Engineer: The target is a DsrE family protein from Halobacteriales: MQVVFHHARREEAEHVLANVENLLGDDTVAVEDVAVVANADGVRTLTARSEHAIRVRTLREDDGVRFAACRNSLRSRDIEASALADGVETVPAGVGELARLQDDGYGYVKD

The starting binder is a nanobody of 125 residues: QVQLVESGGGLVQAGGSLRLACIASGRHFSNRSMAWFRQAPGKEREFVAAIAGGDGTTYYGESVKGRFTISRDNAKNTVYLQMNRLKPEDTAVYFCAAAALNRRNLRLPEEYNFWGQGTQVTVSS

In silico complex, binder last:
Amino acid sequence: MQVVFHHARREEAEHVLANVENLLGDDTVAVEDVAVVANADGVRTLTARSEHAIRVRTLREDDGVRFAACRNSLRSRDIEASALADGVETVPAGVGELARLQDDGYGYVKD
Amino acid sequence: QVQLVESGGGLVQAGGSLRLACIASGRHFSNRSMAWFRQAPGKEREFVAAIAGGDGTTYYGESVKGRFTISRDNAKNTVYLQMNRLKPEDTAVYFCAAAALNRRNLRLPEEYNFWGQGTQVTVSS
Repeated sequence: MQVVFHHARREEAEHVLANVENLLGDDTVAVEDVAVVANADGVRTLTARSEHAIRVRTLREDDGVRFAACRNSLRSRDIEASALADGVETVPAGVGELARLQDDGYGYVKD
Repeated sequence: QVQLVESGGGLVQAGGSLRLACIASGRHFSNRSMAWFRQAPGKEREFVAAIAGGDGTTYYGESVKGRFTISRDNAKNTVYLQMNRLKPEDTAVYFCAAAALNRRNLRLPEEYNFWGQGTQVTVSS
């Protein structure tokens, strides 16, 4: 099973990350890949200064969760790619990445 | 972090059996692919067996197929290697390895992020 979490609303960061962790810990689901795609204000959760930065790093490094930030959303908020937490990827548009992943068979989970 | 501790190695006569165990600490053991590799002195690490996270699909190196069995106990965060009909060429240090998600080829050591310290298996003639 492949799952992509959409993270657009900064205030939902706790729920998105908890749901990722709940999915990874659910023995009833055979998980092969997990991605988190942030756009709009959700990109702020993926910065190095985010209160969630350590949690994002742990999910990325220990569990192999992929995090991607929308470049259009970063630009409109004057956030440099260098301000993202280590290992967070960028994509031209978050919705484009969501579309590609769903076309590749990822299940979509909104925030 | 994931930490892996192997046990069960030792000296055994050819034709004998051993059961290795690897206890994993850390998160999400049941979805984590696990493997055993081995390395004899002067040789490259060799793939022995892997068990996929989730569905539990197993994979074996050609030299051990039919003799070794990998299994896991998710309640104990433990992966096992049952080694039967041991031969002197099975003598090696056996390493437990764990992968993050999103791995393509469980036979390759590069696919594993976490490694144990190894346990010595010696098979005498």

How does it sit on the target?

Analyst: It has no reliably predicted placement, so its contacts are unknown. All structures and binding changes here are computed, not measured, and reflect how a model judges each variant's interface. Numbering runs sequentially along each chain, without an antibody scheme.

Engineer: That design is our baseline. Round one gives the binder Arg27Tyr in CDR1 and Ala100Gly in CDR3. Do they leave affinity intact?

Analyst: No, predicted affinity drops. The variant has no dependable placement either, so contacts cannot explain the loss.

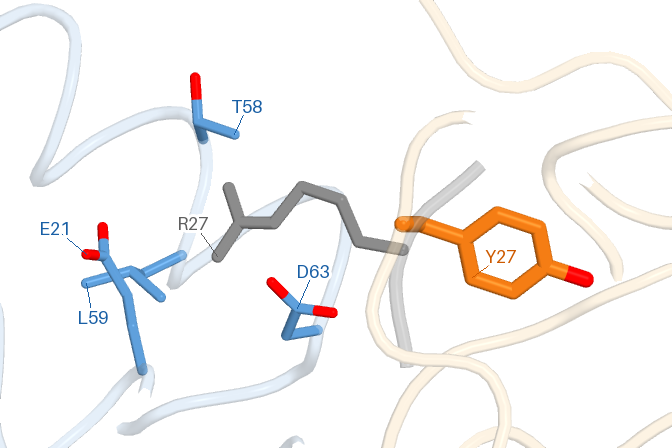
Arg27Tyr is shown with the old side chain gray, the new one orange, and target Glu21, Thr58, Leu59 and Asp63 blue. Dashes in these pictures mark polar contacts in a single prediction; the discussion ignores those that don't recur across predictions.

Engineer: Is binding better after Leu101Tyr in CDR3, or not?

Analyst: It's predicted to be worse, so leucine stays. Tyrosine is bulkier and more polar, but with the pose unresolved, I can't say which matters.

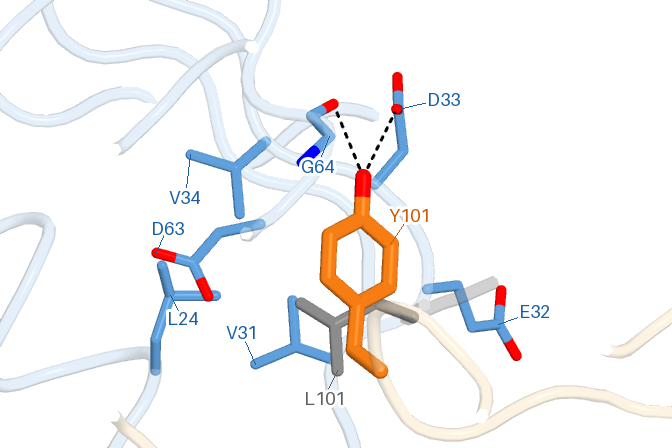
Leu101Tyr, with the old binder laid onto the new pose, is shown with target Leu24, Glu32, Asp33 and Asp63.

Engineer: If the baseline acquires Arg27Lys, plus Gly54Asn in CDR2, which direction would binding move?

Analyst: Downward, the model predicts. Lysine preserves the positive charge, but the placement is still uncertain and neither replacement can be blamed alone. Both are dropped.

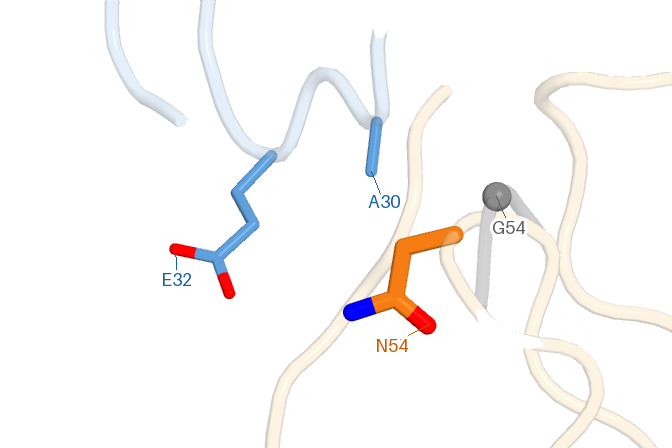
Gly54Asn is shown with target Ala30 and Glu32.

Engineer: Does affinity survive Leu101Arg and Asn102Thr, neighbors in CDR3?

Analyst: No, computed affinity falls, and the baseline stands. There is no trustworthy pose to show why.

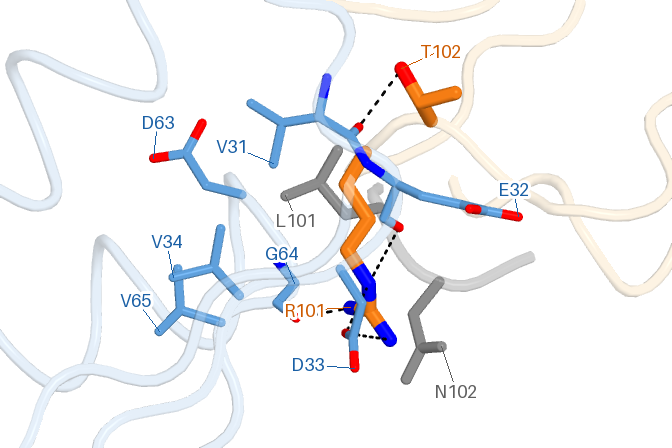
Leu101Arg and Asn102Thr are shown with target Glu32, Asp33, Val34 and Asp63.

Engineer: Round five pairs Gly54Ile with Glu111Asp in CDR3. Is binding better, or not?

Analyst: It's worse in the prediction, so neither is kept. One adds bulk and the other shortens an acidic side chain, but the binder's position remains too uncertain to interpret.

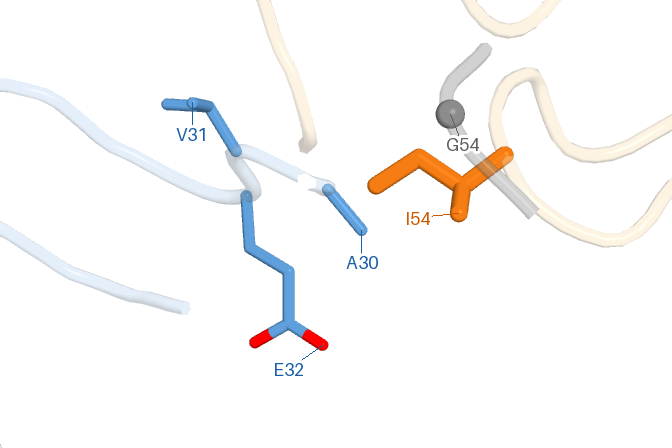
Gly54Ile is shown with target Ala30, Val31 and Glu32.

Engineer: Suppose CDR1 acquires Ser30Asp. Which way would binding go?

Analyst: Downward is the prediction, so serine stays. The added negative charge may be unwelcome, though no reliable contacts back that up.

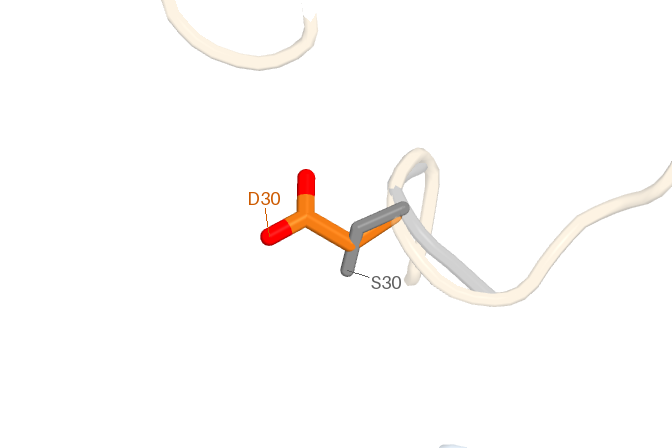
Ser30Asp is shown with the old binder laid onto the new pose and no target residue close enough to draw.

Engineer: Does Ser30Ala, at the same position, leave affinity intact?

Analyst: Yes, predicted affinity is about the same, and the baseline doesn't change. The pose is still unsettled, but at this stage losing the hydroxyl seems easier to tolerate than gaining an acid.

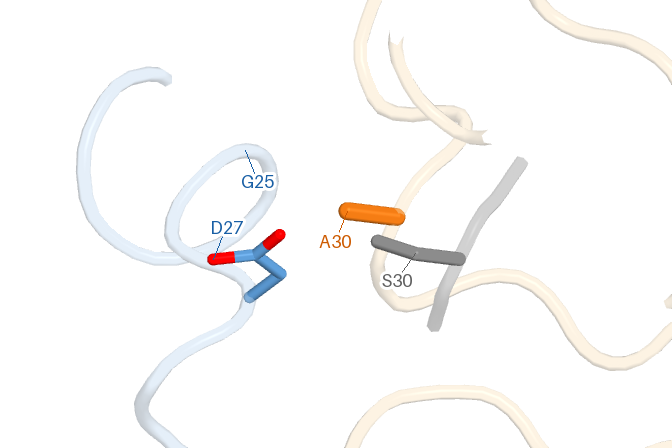
Ser30Ala is shown with target Gly25 and Asp27.

Engineer: Round eight is His28Tyr in CDR1, where the histidine has no assignable contacts. Is binding better, or not?

Analyst: Better, yes, as modelled, and the binder now takes a credible pose. Its Tyr28 rests against target Glu21, Leu24, Gly25 and Asp63. The larger ring probably covers this helical patch well, with leucine offering a nonpolar surface and glycine leaving room to approach. This becomes the baseline.

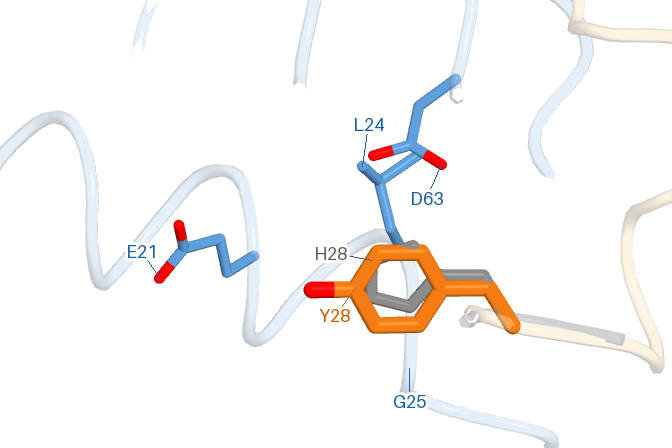
His28Tyr is shown with target Glu21, Leu24, Gly25 and Asp63.

Engineer: Now take Asn31Leu in CDR1 with Phe114Trp in CDR3. Binder Asn31 hydrogen-bonds to the backbone of target Leu24, Val29 and Val31 and leans on that Val31, while binder Phe114 lies against target Asp62. Where would binding move?

Analyst: Sharply downward in the prediction, so both are discarded. The defined pose is lost. Leucine's side chain cannot make those hydrogen bonds, which is a plausible cause, but the larger tryptophan could also contribute.

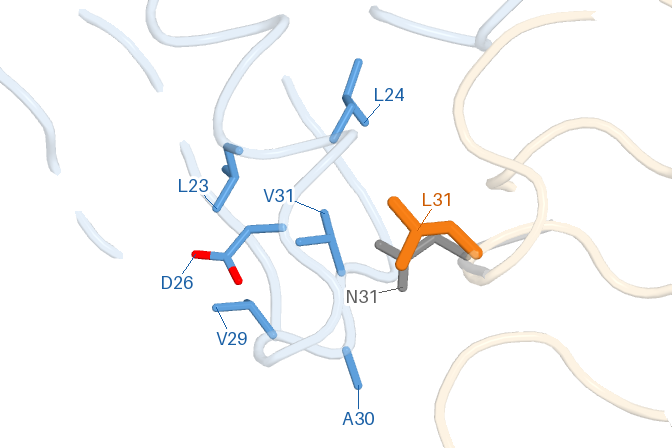
Asn31Leu is shown with target Leu24, Asp26, Val29 and Val31.

Engineer: Asn31Asp alone keeps the shape of that backbone-binding side chain. Does it keep the affinity?

Analyst: No, predicted affinity drops steeply, the placement becomes uncertain again, and the replacement is rejected. Asparagine's amide can donate hydrogen bonds to backbone carbonyls, whereas aspartate cannot. It also brings negative charge toward a loop holding target Asp26 and Asp27. Shape alone is apparently not enough.

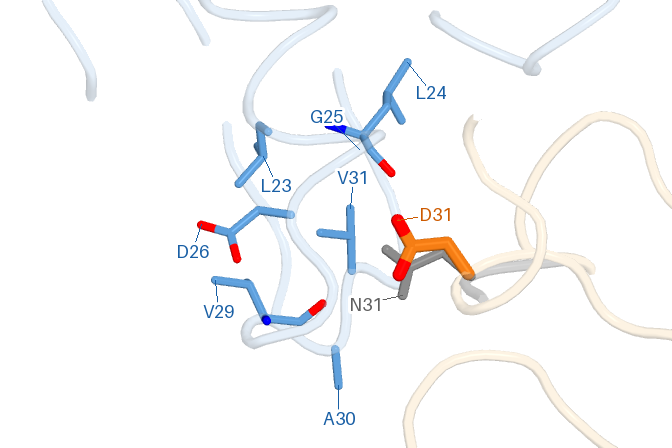
Asn31Asp, with the variant laid onto the earlier pose, is shown with target Leu24, Asp26, Val29 and Val31.

Engineer: Round eleven combines Arg27Ser and Ser30Asn. Binder Arg27 touches target Thr58 and Asp63, forming a salt bridge with the latter, and binder Ser30 hydrogen-bonds to target Asp27. Better, or not?

Analyst: Not better. Predicted binding is worse, and the baseline holds. Binder Ser27 finds no consistent partner, and Asn30 touches target Asp27 without the hydrogen bond. Binder Asn31 also loses its bond to the backbone of target Val29. The missing polar contacts probably account for the decline, though I can't divide it between the replacements.

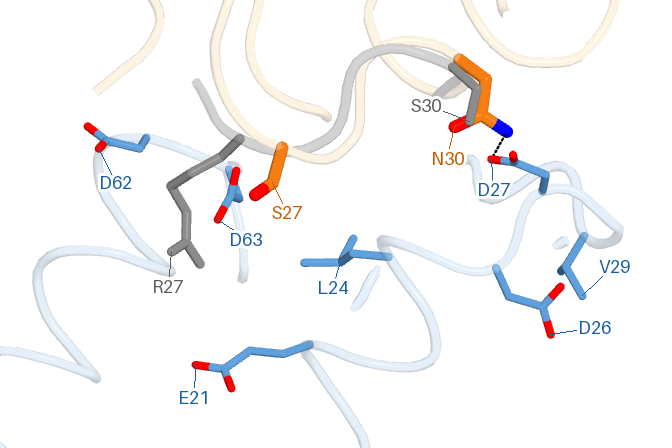
Ser30Asn and Arg27Ser are shown with target Glu21, Asp27, Val29 and Asp63.

Engineer: Suppose the baseline acquires Asn31Lys and Gly54Val. Binder Asn31 has its bonds to the backbone of target Leu24, Val29 and Val31, and binder Gly54 only grazes target Ala30. Which direction would binding move?

Analyst: Upward, the model predicts, and both join Tyr28 in the baseline. Binder Lys31 hydrogen-bonds to the backbone of target Leu24 and Asp26, forms a salt bridge with Asp27 and still touches Val31. Binder Val54 lies against target Glu32. Elsewhere, binder Arg27 gains a salt bridge to target Glu21, while binder Gln1 loses its backbone hydrogen bond to target Asp62.

Lysine plausibly suits this loop because it donates hydrogen bonds, unlike leucine or aspartate, and complements the negative charge. Still, it arrives with the valine, so the credit belongs to the pair.

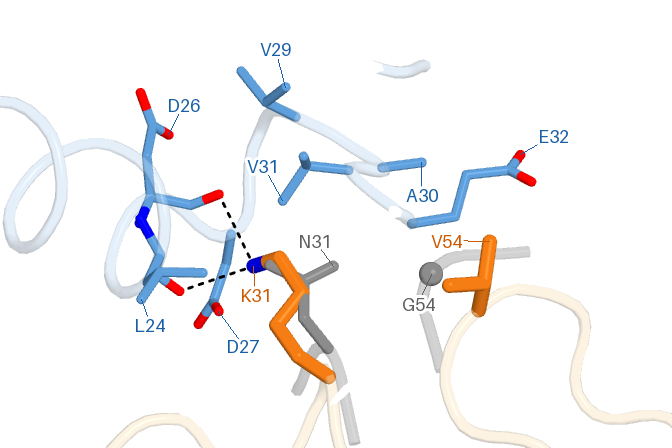
Asn31Lys and Gly54Val are shown with target Leu24, Asp26, Asp27, Val31 and Glu32.

Engineer: Asn113Tyr replaces a CDR3 residue that hydrogen-bonds to the backbone of target Glu61. Is affinity left intact?

Analyst: No, computed affinity falls a long way, and the binder can no longer be placed with confidence. A bulky ring probably can't reproduce the short amide's bond geometry and may crowd the site. Asparagine stays.

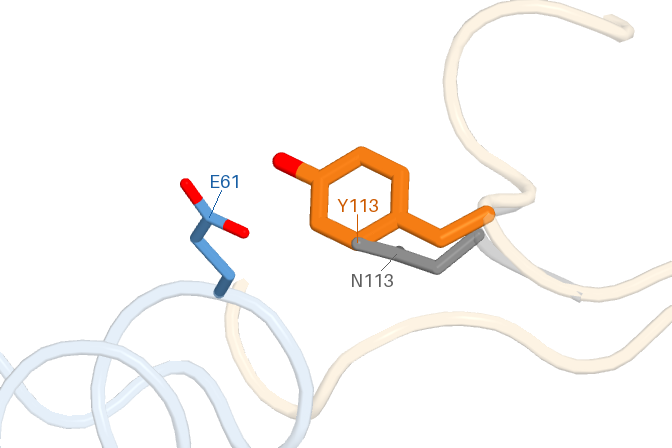
Asn113Tyr, with the variant laid onto the earlier pose, is shown with target Glu61.

Engineer: Next is Ala100Pro, where the binder's alanine sits against target Asp63. Is binding better, or not?

Analyst: Better, yes, by a large predicted margin, so proline enters the baseline. It touches the same Asp63, and the new contacts appear elsewhere. Binder Asn102 makes a backbone-to-backbone hydrogen bond with target Glu32, binder Asn113 adds a bond to the backbone of target Asp62, and binder Gln1 regains its bond to that aspartate. Proline restricts backbone rotation, so it may hold CDR3 in a shape that lines up other residues with their partners.

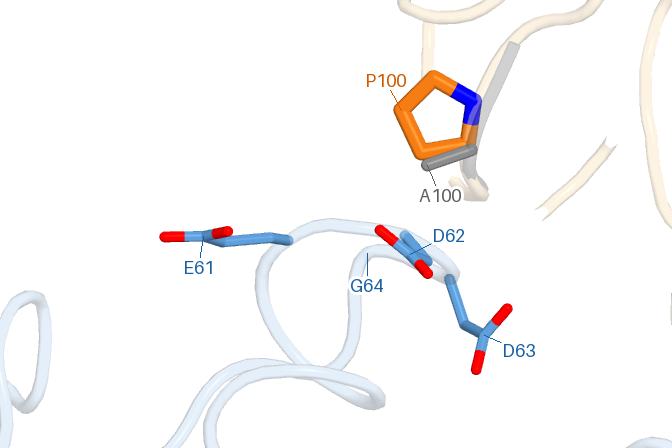
Ala100Pro is shown with target Glu61, Asp62, Asp63 and Gly64.

Engineer: Consider Asn102Glu. Besides its backbone bond with target Glu32, the binder's asparagine rests on target Asp33. Which way would binding move?

Analyst: Far downward, as modelled, so asparagine is retained. Binder Glu102 only brushes target Gly64 and Arg66, and binder Leu101 shifts from target Leu24 to Val34. The bond from binder Gln1 to target Asp62 goes, as does the salt bridge from binder Lys31 to target Asp27. Repulsion from target Glu32 and Asp33 probably displaces the loop, showing how even a backbone bond can depend on the side chain.

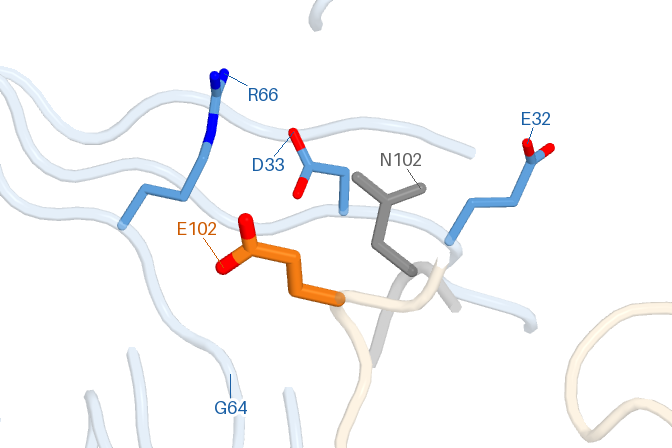
Asn102Glu is shown with target Glu32, Asp33, Gly64 and Arg66.

Engineer: Arg32Ala changes a CDR1 residue that hydrogen-bonds to the backbone of target Asp62 and forms a salt bridge with target Asp63. Does affinity stay intact?

Analyst: No, predicted affinity drops heavily, and no dependable pose remains. Alanine has neither the reach nor the charge for those interactions, which suggests that the arginine is an anchor. The baseline keeps it.

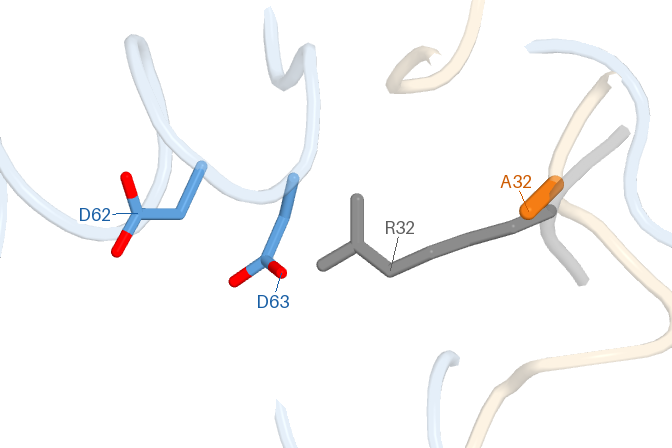
Arg32Ala is shown with target Asp62 and Asp63.

Engineer: Round seventeen pairs Tyr28Gly with Lys31Arg. Binder Tyr28 covers target Glu21, Leu24, Gly25 and Asp63. Binder Lys31 bonds to the backbone of target Leu24 and Asp26, pairs with Asp27 and touches Val31. Is binding better, or not?

Analyst: It's predicted to be far worse, so neither is adopted. Binder Gly28 hardly reaches target Leu24. Binder Arg31 bonds to the backbone of target Asp26 and Val29 and still touches Val31, but lacks the salt bridge. The binder also loses Arg27's salt bridge to target Glu21, Leu101's contact with target Leu24 and Asn102's backbone bond with target Glu32. Removing the ring may unseat both loops, though arginine's different geometry could share the blame.

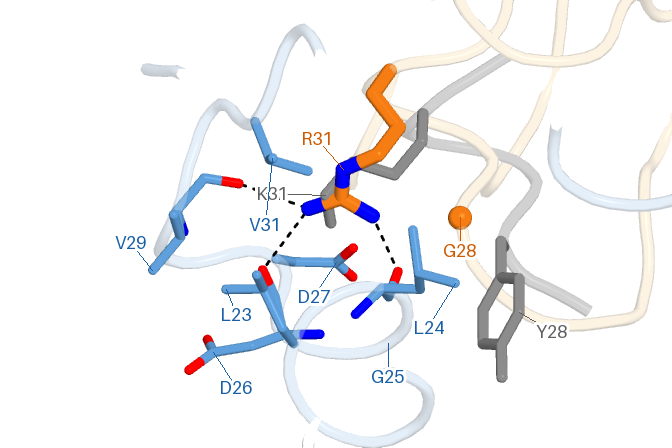
Lys31Arg and Tyr28Gly are shown with target Leu24, Gly25, Asp26, Asp27, Val29 and Val31.

Engineer: Which design comes out best overall?

Analyst: The one carrying His28Tyr, Asn31Lys, Gly54Val and Ala100Pro: QVQLVESGGGLVQAGGSLRLACIASGRYFSKRSMAWFRQAPGKEREFVAAIAGVDGTTYYGESVKGRFTISRDNAKNTVYLQMNRLKPEDTAVYFCAAAPLNRRNLRLPEEYNFWGQGTQVTVSS

It is predicted to bind far better than the start, with moderate confidence in the interface. Whether it really binds is unknown.

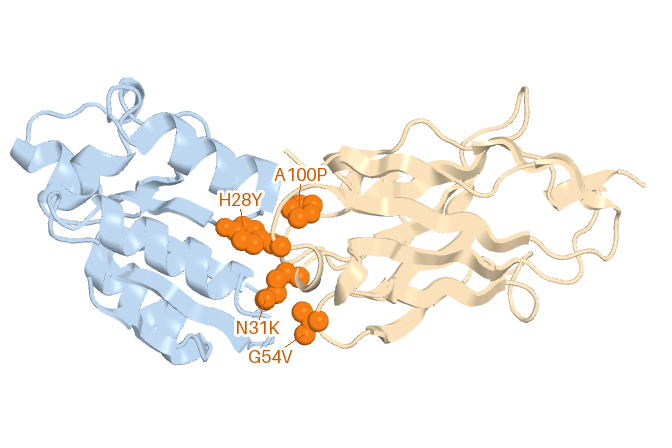
The whole final complex is shown with the target pale blue, the binder pale orange and the side chains that differ from the start as orange spheres.

Engineer: So what does this target want from a binder?

Analyst: The predictions favor positive charges and hydrogen-bond donors facing an acidic surface with accessible backbone. In the binder's CDR1, that means Arg27 for target Glu21 and Asp63, Lys31 for the loop around target Asp27, and Arg32 for target Asp62 and Asp63. Among them, an aromatic Tyr28 covers target Leu24 and Gly25, and a small polar Ser30 bonds to target Asp27.

In the binder's CDR3, they favor a rigid Pro100, a nonpolar Leu101 against target Leu24, and compact, neutral asparagines at 102 and 113. Binder Val54 and Phe114 add contact with target Glu32 and Asp62 respectively, though neither is tested alone.

The predictions argue against acids at binder positions 30, 31 and 102, a bulky ring at 113, and trimming Arg32 to alanine. Cutting back Arg27 or Tyr28 also looks unfavorable, although that evidence comes only from paired replacements.